# Mutating a minibinder against a bacterial DUF3244 domain-containing protein

Target sequence: MKIQKMKNLNLRMALLAMLLSGLSMQSIYAFSEATKNLPLNGRWESNTSRSLSPTPTASYDSQSIYIENPSPNCDITITVTSSTGEEVYRQTFSESQTAYMVIQTGNLPSGQYTLQMTNNQGDYLTGIFKI

Starting binder sequence: MTLYAFAKPESEDRVTLTFFSEKNGNTNLLETLDVPSEEALLAIARKVKEVGVDEVNVLLGGTRYSLRFPFQ

Predicted complex (target, then binder):
């Protein structure tokens, strides 16, 4: 291994190499899983004083759904519903917790699910994912 | 509890790290840092040690990186 060359490189490049590879290092274990986009559709207009503000986005992998909310301004309720219509997850996140939300799904059976996000202002987003 | 870091490159040289924890289905924002990209791994390792866990899930682009740090 050409460690000497990496010591002279920008540390950012070394960080990316470690983060991308999932390598087991002598001192650090690292592995990775690609996330898939979870497209969200609906109406999210909690800040509409001008054109659309950034709305929440979602992604997922084998373990969880990851939600980024660029404009925390209210409580958000998250539900996950199975293909048979059974609710398998429900949680209300207080406004201060809504910038980033993680919904663990690793214990759910394989299948298709619907993610729904709602707030107390009548906004909603939905998306379908398959695990 | 599980520790997460959302890493958002702001420029070629800067990254925003947002640390949050998940416990019993609840997510709690811990801290947001804007650091030089070359210091990001150190900042992550420091947060892992501060929180008292040995693992962090770094969300960067379209990938989750699971990093486990050795300690005693």
């Amino acid at each position: 291994m050409k460690i000497q060359k990496m010591k002279n490189l920008n540390l950012r490049m070394a960080l990316l190499a470690m983060l991308l590879s999932g390598l087991s290092m002598q001192s650090i274990y690292a592995f990775s899983e690609a996330t898939k986009n979870l497209p969200l559709n609906g109406r999210w207009e909690s800040n509409t004083s001008r054109s659309l503000s950034p709305t929440p986005t979602a992604s997922y992998d084998s373990q969880s759904i990851y939600i980024e909310n660029p404009s925390p301004n209210c409580d958000i309720t998250i539900t996950v519903t199975s293909s048979t219509g059974e609710e398998v997850y429900r949680q209300t996140f207080s406004e201060s917790q809504t910038a980033y939300m993680v919904i663990q799904t690793g214990n759910l059976p394989s299948g298709q699910y619907t993610l729904q996000m709602t707030n107390n202002q009548g906004d909603y987003l939905t998306g379908i994912f398959k695990i | 509890m599980t520790l997460y870091a959302f890493a958002k490159p702001e420029s070629e040289d800067r990254v925003t790290l947002t640390f949050f924890s998940e416990k019993n289905g609840n997510t709690n924002l811990l801290e947001t840092l804007d650091v030089p990209s070359e210091e990001a791994l150190l900042a992550i390792a420091r947060k892992v040690k501060e929180v008292g866990v040995d693992e962090v899930n770094v969300l960067l682009g379209g990938t989750r990186y699971s990093l486990r740090f050795p300690f005693q």

All structures and binding effects described here were predicted, not measured.

## Step 1: Pro70Glu

Pro70Glu appeared beneficial to predicted binding. In the binder's fifth strand, proline had rested against target Ser27 and Ile28. Glutamate formed backbone hydrogen bonds with target Gln26 and Ser27, bonded additionally to Ser27, and lay against Tyr29.

Proline lacks a backbone NH, so replacing it probably let the strand pairing extend. The binder also shifted, bringing its first helix further into contact with target Met18 and onto Leu23. This variant replaced the starting design as the reference.

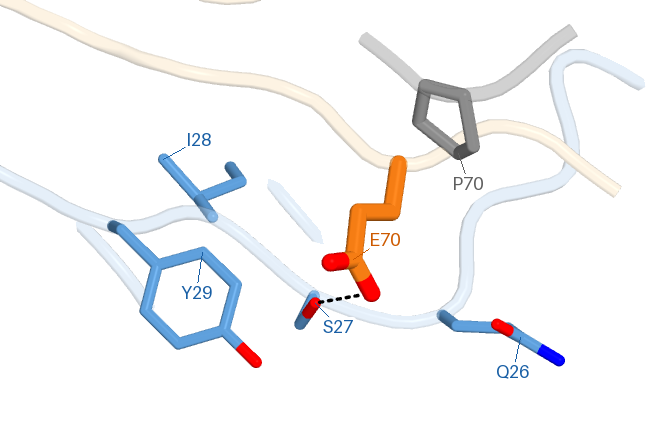
Pro70Glu, with the old side chain in gray, the new one in orange, and target Gln26, Ser27, Ile28 and Tyr29 in blue. These views use one predicted model apiece and draw its polar contacts as dashes; a bond that most other predictions lack is treated as absent in the text.

## Step 2: Leu60Tyr

Variant Leu60Tyr showed essentially no change in computed affinity. Neither side chain at this fourth-strand position made lasting contact with the target, so the ring apparently had nothing to add. The reference was kept.

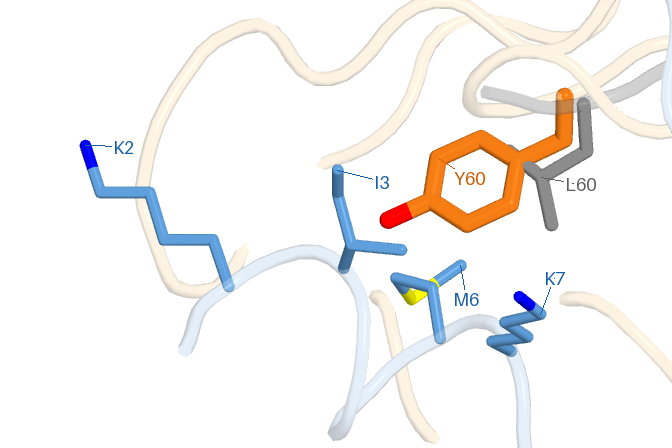
Leu60Tyr, with target Lys2, Ile3, Met6 and Lys7.

## Step 3: Thr27Ile

After Thr27Ile, the modelled complex stayed about as stable as before. In the third strand, threonine had only grazed target Phe93, Gln97 and Val102. Isoleucine settled against Phe93, but lost contacts elsewhere, including binder Tyr4 with target Tyr66, may have offset that gain. The mutation was dropped.

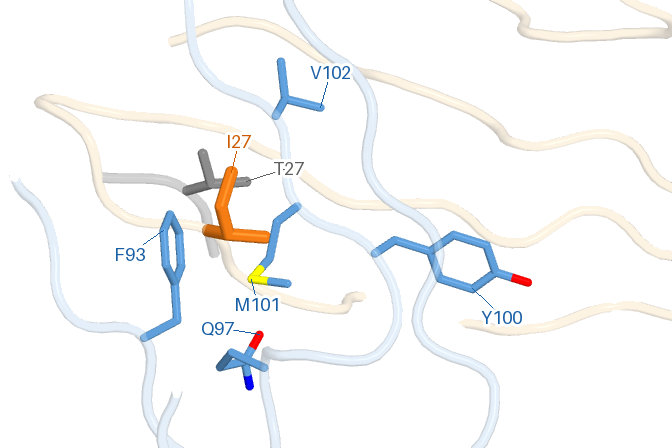
Thr27Ile, with target Phe93, Gln97 and Val102.

## Step 4: Thr18Ile and Leu42Glu

Under Thr18Ile and Leu42Glu, the predicted interface became stronger. In the second strand, isoleucine lay against target Tyr100 as threonine had, perhaps offering the ring a more hydrophobic partner. In the first helix, leucine had touched target Met18, whereas glutamate touched Ala17.

Neither mutation was tested alone, so the gain could be credited only to the pair. Both joined Pro70Glu in the new reference.

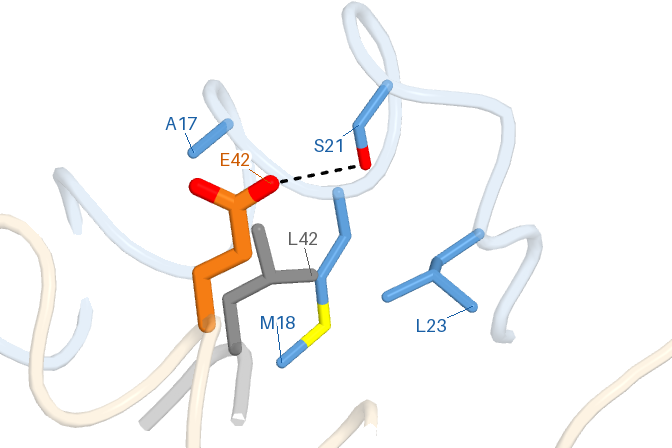
Leu42Glu, with target Ala17, Met18, Ser21 and Leu23.

## Step 5: Lys8His

With Lys8His, the binder was predicted to grip the target about as well as before. The first-strand lysine had formed a salt bridge with target Glu68, and histidine replaced it with a hydrogen bond. A polar partner seemed sufficient here, even without a full positive charge. The reference retained lysine.

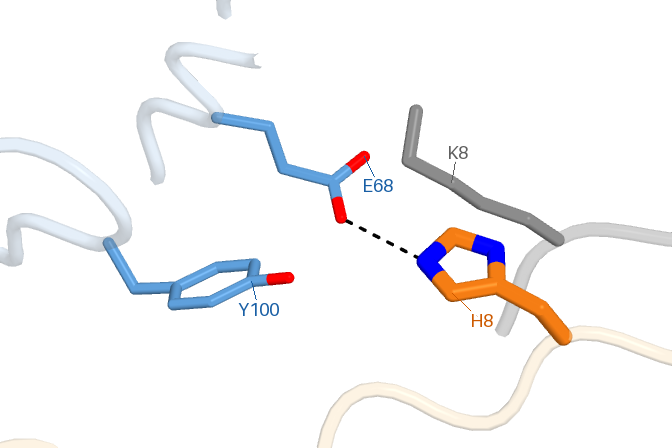
Lys8His, with target Glu68 and Tyr100.

## Step 6: Asn28Phe and Leu41Arg

With Asn28Phe and Leu41Arg introduced, computed affinity held steady. In the third strand, phenylalanine could not keep asparagine's hydrogen bond to target Gln97. In the first helix, leucine had only skimmed the target, while arginine reached target Leu19, Gly22 and Ile28 and hydrogen-bonded to Ser24.

The binder moved, gaining contact with target Leu11 and Leu15 but losing a bond from its own Glu70 to target Ser27. Gains and losses may have cancelled, and neither mutation was kept.

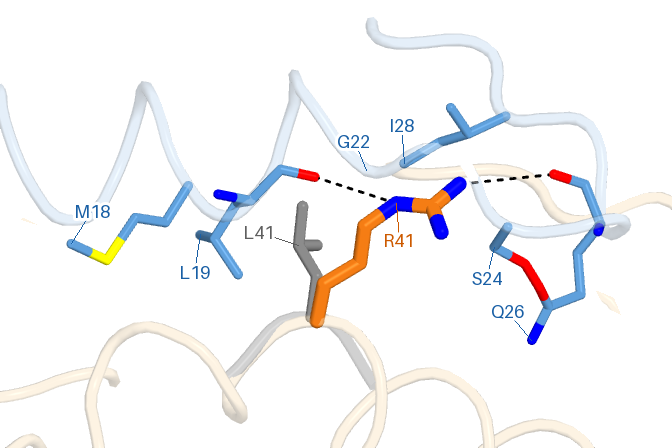
Leu41Arg, with the old binder overlaid on the new pose, and target Leu19, Gly22, Ser24 and Ile28.

## Step 7: Phe6Lys and Thr27Ile

Together, Phe6Lys and Thr27Ile appeared inconsequential for predicted binding. The first-strand phenylalanine had lain against target Glu68 and Tyr100, and lysine traded that packing for a salt bridge to Glu68.

In the current reference, binder Thr27 touched target Met101 and hydrogen-bonded to the backbone of target Val102. Isoleucine, lacking a hydroxyl, lost that bond but added contact with target Phe93 and a backbone bond to Gln97. The exchanges seemed to balance, and the reference stood.

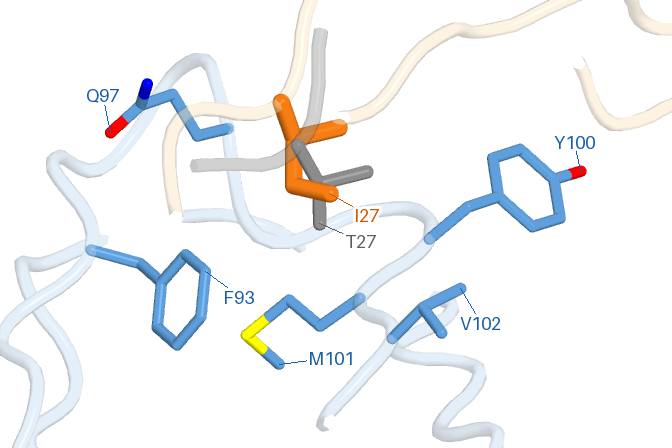
Thr27Ile, with target Phe93, Gln97, Met101 and Val102.

## Step 8: Glu22Thr

Variant Glu22Thr, modelled against the target, showed a loss in affinity. The second-strand glutamate had both rested against target Gln104 and hydrogen-bonded to it. Threonine touched target Val102 instead, and was probably too short to reach the glutamine's amide. Glutamate stayed in the reference.

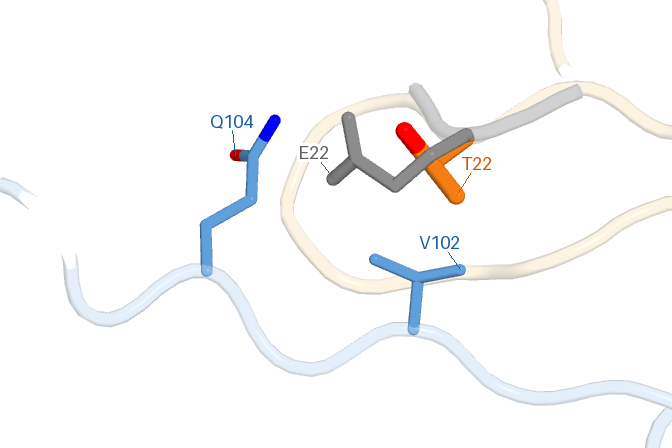
Glu22Thr, with target Val102 and Gln104.

## Step 9: Arg46Gln and Thr63Trp

Arg46Gln and Thr63Trp left the complex's predicted strength about the same. In the first helix, glutamine preserved arginine's contact with target Leu23. In the fifth strand, threonine had brushed target Ser32 through Thr35, while tryptophan spread over Met6, Ser32, Glu33 and Ala34. The contacts did not explain why this extra packing brought no gain. Neither mutation was carried forward.

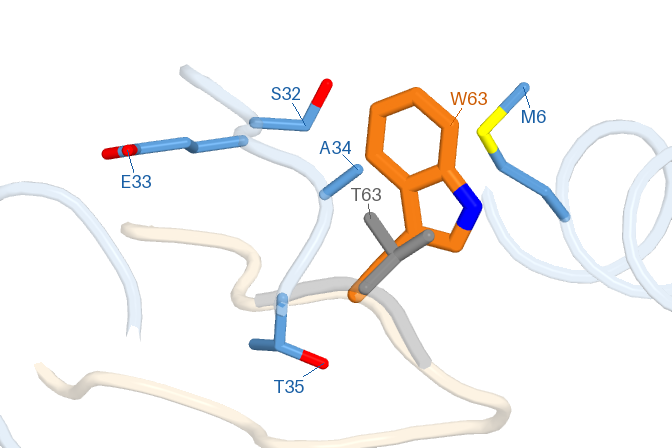
Thr63Trp, with target Met6, Ser32, Glu33 and Ala34.

## Step 10: Phe6Tyr and Thr27Leu

Under Phe6Tyr and Thr27Leu, the modelled interface became weaker. Tyrosine kept phenylalanine's contacts with target Glu68 and Tyr100. Leucine gave up threonine's bond to the backbone of target Val102 and gained contact with Phe93 and Gln97. Elsewhere, contacts with target Tyr66, Gln91 and Gln104 were lost.

Similar changes had been tolerated in step 7, so the contacts did not reveal which mutation was responsible. Both were discarded.

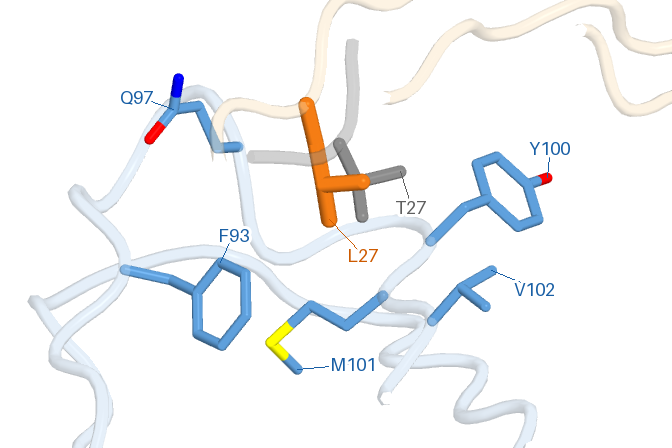
Thr27Leu, with target Phe93, Gln97, Met101 and Val102.

## Step 11: Arg64Leu and Arg68Lys

With Arg64Leu and Arg68Lys, the binder was predicted to grip the target far worse. Both fifth-strand positions kept their backbone pairing. However, binder Arg64 had formed salt bridges with target Glu33 and Asp61 and a hydrogen bond to Tyr66, whereas leucine's side chain merely leaned on Tyr66. Binder Lys68 lost arginine's packing against target Tyr29.

Removing a positive charge from an acidic patch was a plausible cause, although the pair did not isolate it. The reference was unchanged.

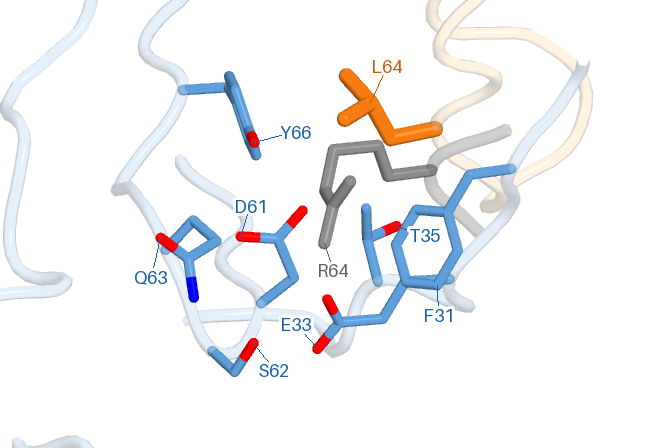
Arg64Leu, with target Glu33, Asp61, Gln63 and Tyr66.

## Step 12: Glu38Leu

With Glu38Leu introduced, predicted affinity stayed level. Glutamate in the first helix had made only glancing contact with target Asn10, and leucine did little more at Met13 and Ala14. The position seemed too peripheral for this change in chemistry to matter, and the mutation was set aside.

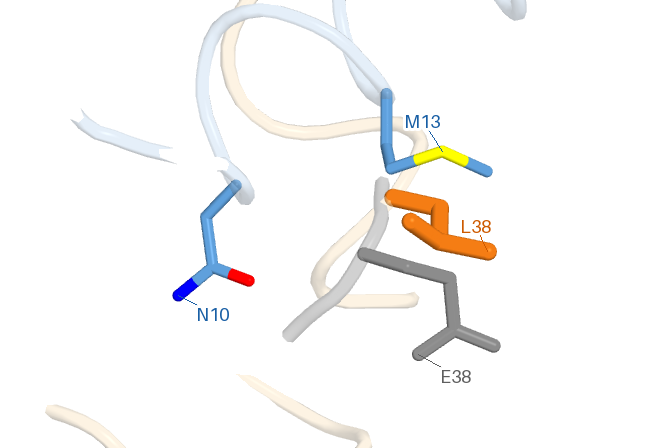
Glu38Leu, with target Asn10 and Met13.

## Step 13: Phe71Tyr

Phe71Tyr appeared detrimental to computed binding. Near the end of the fifth strand, phenylalanine had nestled against target Met25, but tyrosine only grazed Gln26. Binder Phe69 also left target Met25, and binder Glu70 lost hydrogen bonds to target Gln26 and Ser27.

The added hydroxyl may have suited this hydrophobic contact poorly, loosening the neighbouring strand pairing. The reference kept phenylalanine.

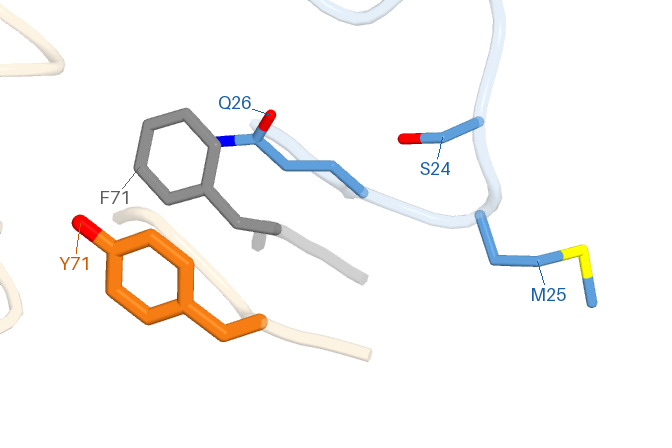
Phe71Tyr, with target Ser24, Met25 and Gln26.

## Step 14: Phe6Leu and Arg64Ile

The variant carrying Phe6Leu and Arg64Ile showed a large loss in predicted affinity. Leucine still touched target Tyr100 but no longer Glu68. Isoleucine kept the backbone pairing and met target Thr35 and Tyr66, but lost arginine's salt bridges and its bond to Tyr66.

As in step 11, a large loss accompanied a hydrophobic replacement of binder Arg64. This strengthened the case for its polar network, though neither step changed it alone. Both mutations were dropped.

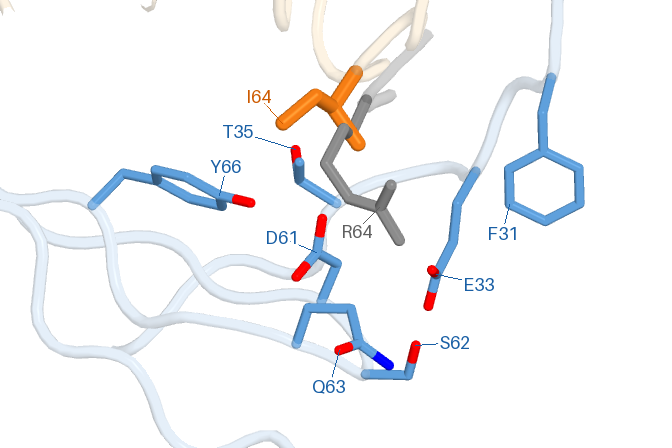
Arg64Ile, with target Glu33, Thr35, Asp61 and Tyr66.

## Step 15: Leu67Lys

Owing to Leu67Lys, the modelled complex weakened greatly. The fifth-strand leucine had sat against target Ala30. Lysine kept that contact, reached target Met18 and Ser27, and hydrogen-bonded to the Met18 backbone. Yet the binder shifted: its Phe69 left target Ile28, and its Glu70 lost backbone pairing with target Ser27.

Placing a charge in a largely hydrophobic site probably cost more than the new contacts repaid. Leucine was retained.

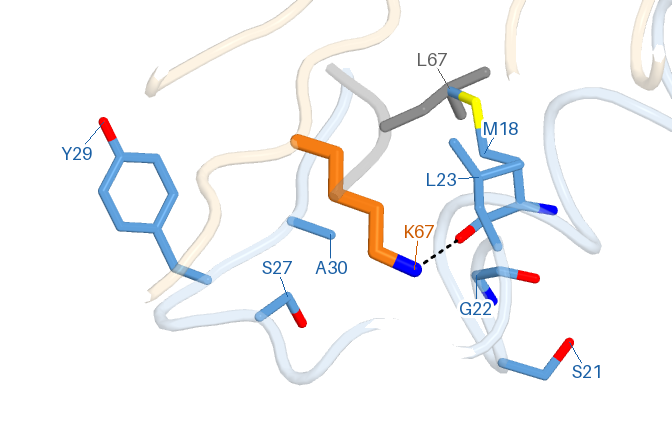
Leu67Lys, with the old binder overlaid on the new pose, and target Met18, Ser27 and Ala30.

## Step 16: Gly62Asp

Under Gly62Asp, the predicted interface became neither stronger nor weaker. This loop residue bonded to target Thr35 through its backbone, which aspartate could also do. The binder repositioned, and new contacts with target Tyr100 and Leu11 perhaps compensated for losses at Met25, Gln26 and Ser27. The reference stayed in place.

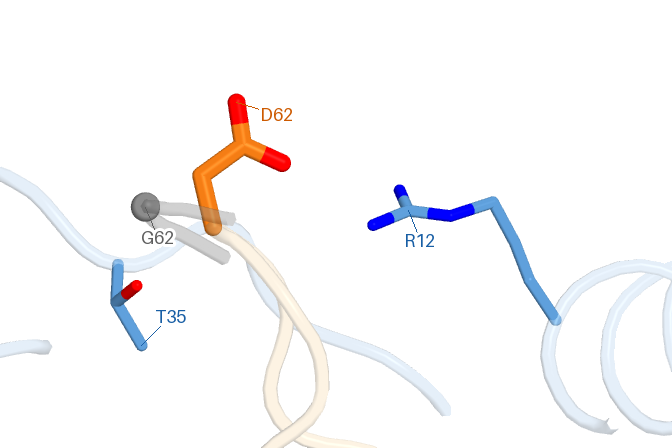
Gly62Asp, with target Arg12 and Thr35.

## Step 17: Leu59Tyr and Gln72Met

With Leu59Tyr and Gln72Met, the binder was expected to grip the target less well. In the fourth strand, tyrosine kept leucine's contact with target Tyr66, adding packing against Thr35 and a hydrogen bond to Ser59. At the C terminus, methionine kept glutamine's backbone bond to target Ser24 and contact with Gln26, and also lay against Ser24 and Met25.

Farther away, some contacts formed, but binder Tyr4, Asn26 and Thr27 lost theirs with target Tyr66, Gln91 and Met101, respectively. These losses may have outweighed the gains, though neither mutation could be singled out. The pair was not kept.

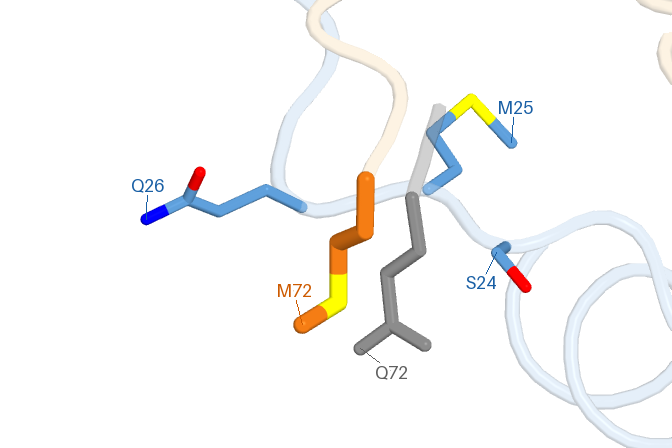
Gln72Met, with target Ser24, Met25 and Gln26.

## The final design

The best design was the reference from step 4, carrying Thr18Ile, Leu42Glu and Pro70Glu. It was predicted to bind far better than the starting design, and its interface was modelled with confidence.

Final binder sequence: MTLYAFAKPESEDRVTLIFFSEKNGNTNLLETLDVPSEEALEAIARKVKEVGVDEVNVLLGGTRYSLRFEFQ

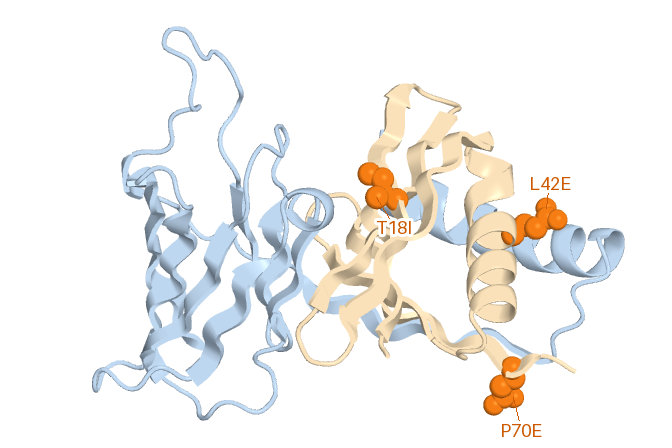
The final complex, with the target in pale blue, the binder in pale orange, and the side chains from Thr18Ile, Leu42Glu and Pro70Glu as orange spheres.

## What this target wants from a binder

The predictions favored a binder whose fifth strand and flanking loops paired with the target backbone between Ser24 and Thr35. Along that strand, they favored a residue with a backbone NH at position 70, such as glutamate, and arginine at 64 facing target Glu33 and Asp61. Hydrophobic side chains suited binder positions 67 and 71, with leucine against target Ala30 and phenylalanine against target Met25.

Elsewhere on the binder, they favored a long polar side chain at 22 to reach target Gln104, and the combination of Ile18 and Glu42. Binder positions 8, 38, 60 and 62 tolerated the substitutions tried, without benefit.

The predictions argued against proline at binder position 70, lysine at 67, tyrosine at 71, threonine at 22 and, probably, hydrophobic residues at 64. Added local contacts often brought no predicted gain when existing pairing or packing was lost elsewhere.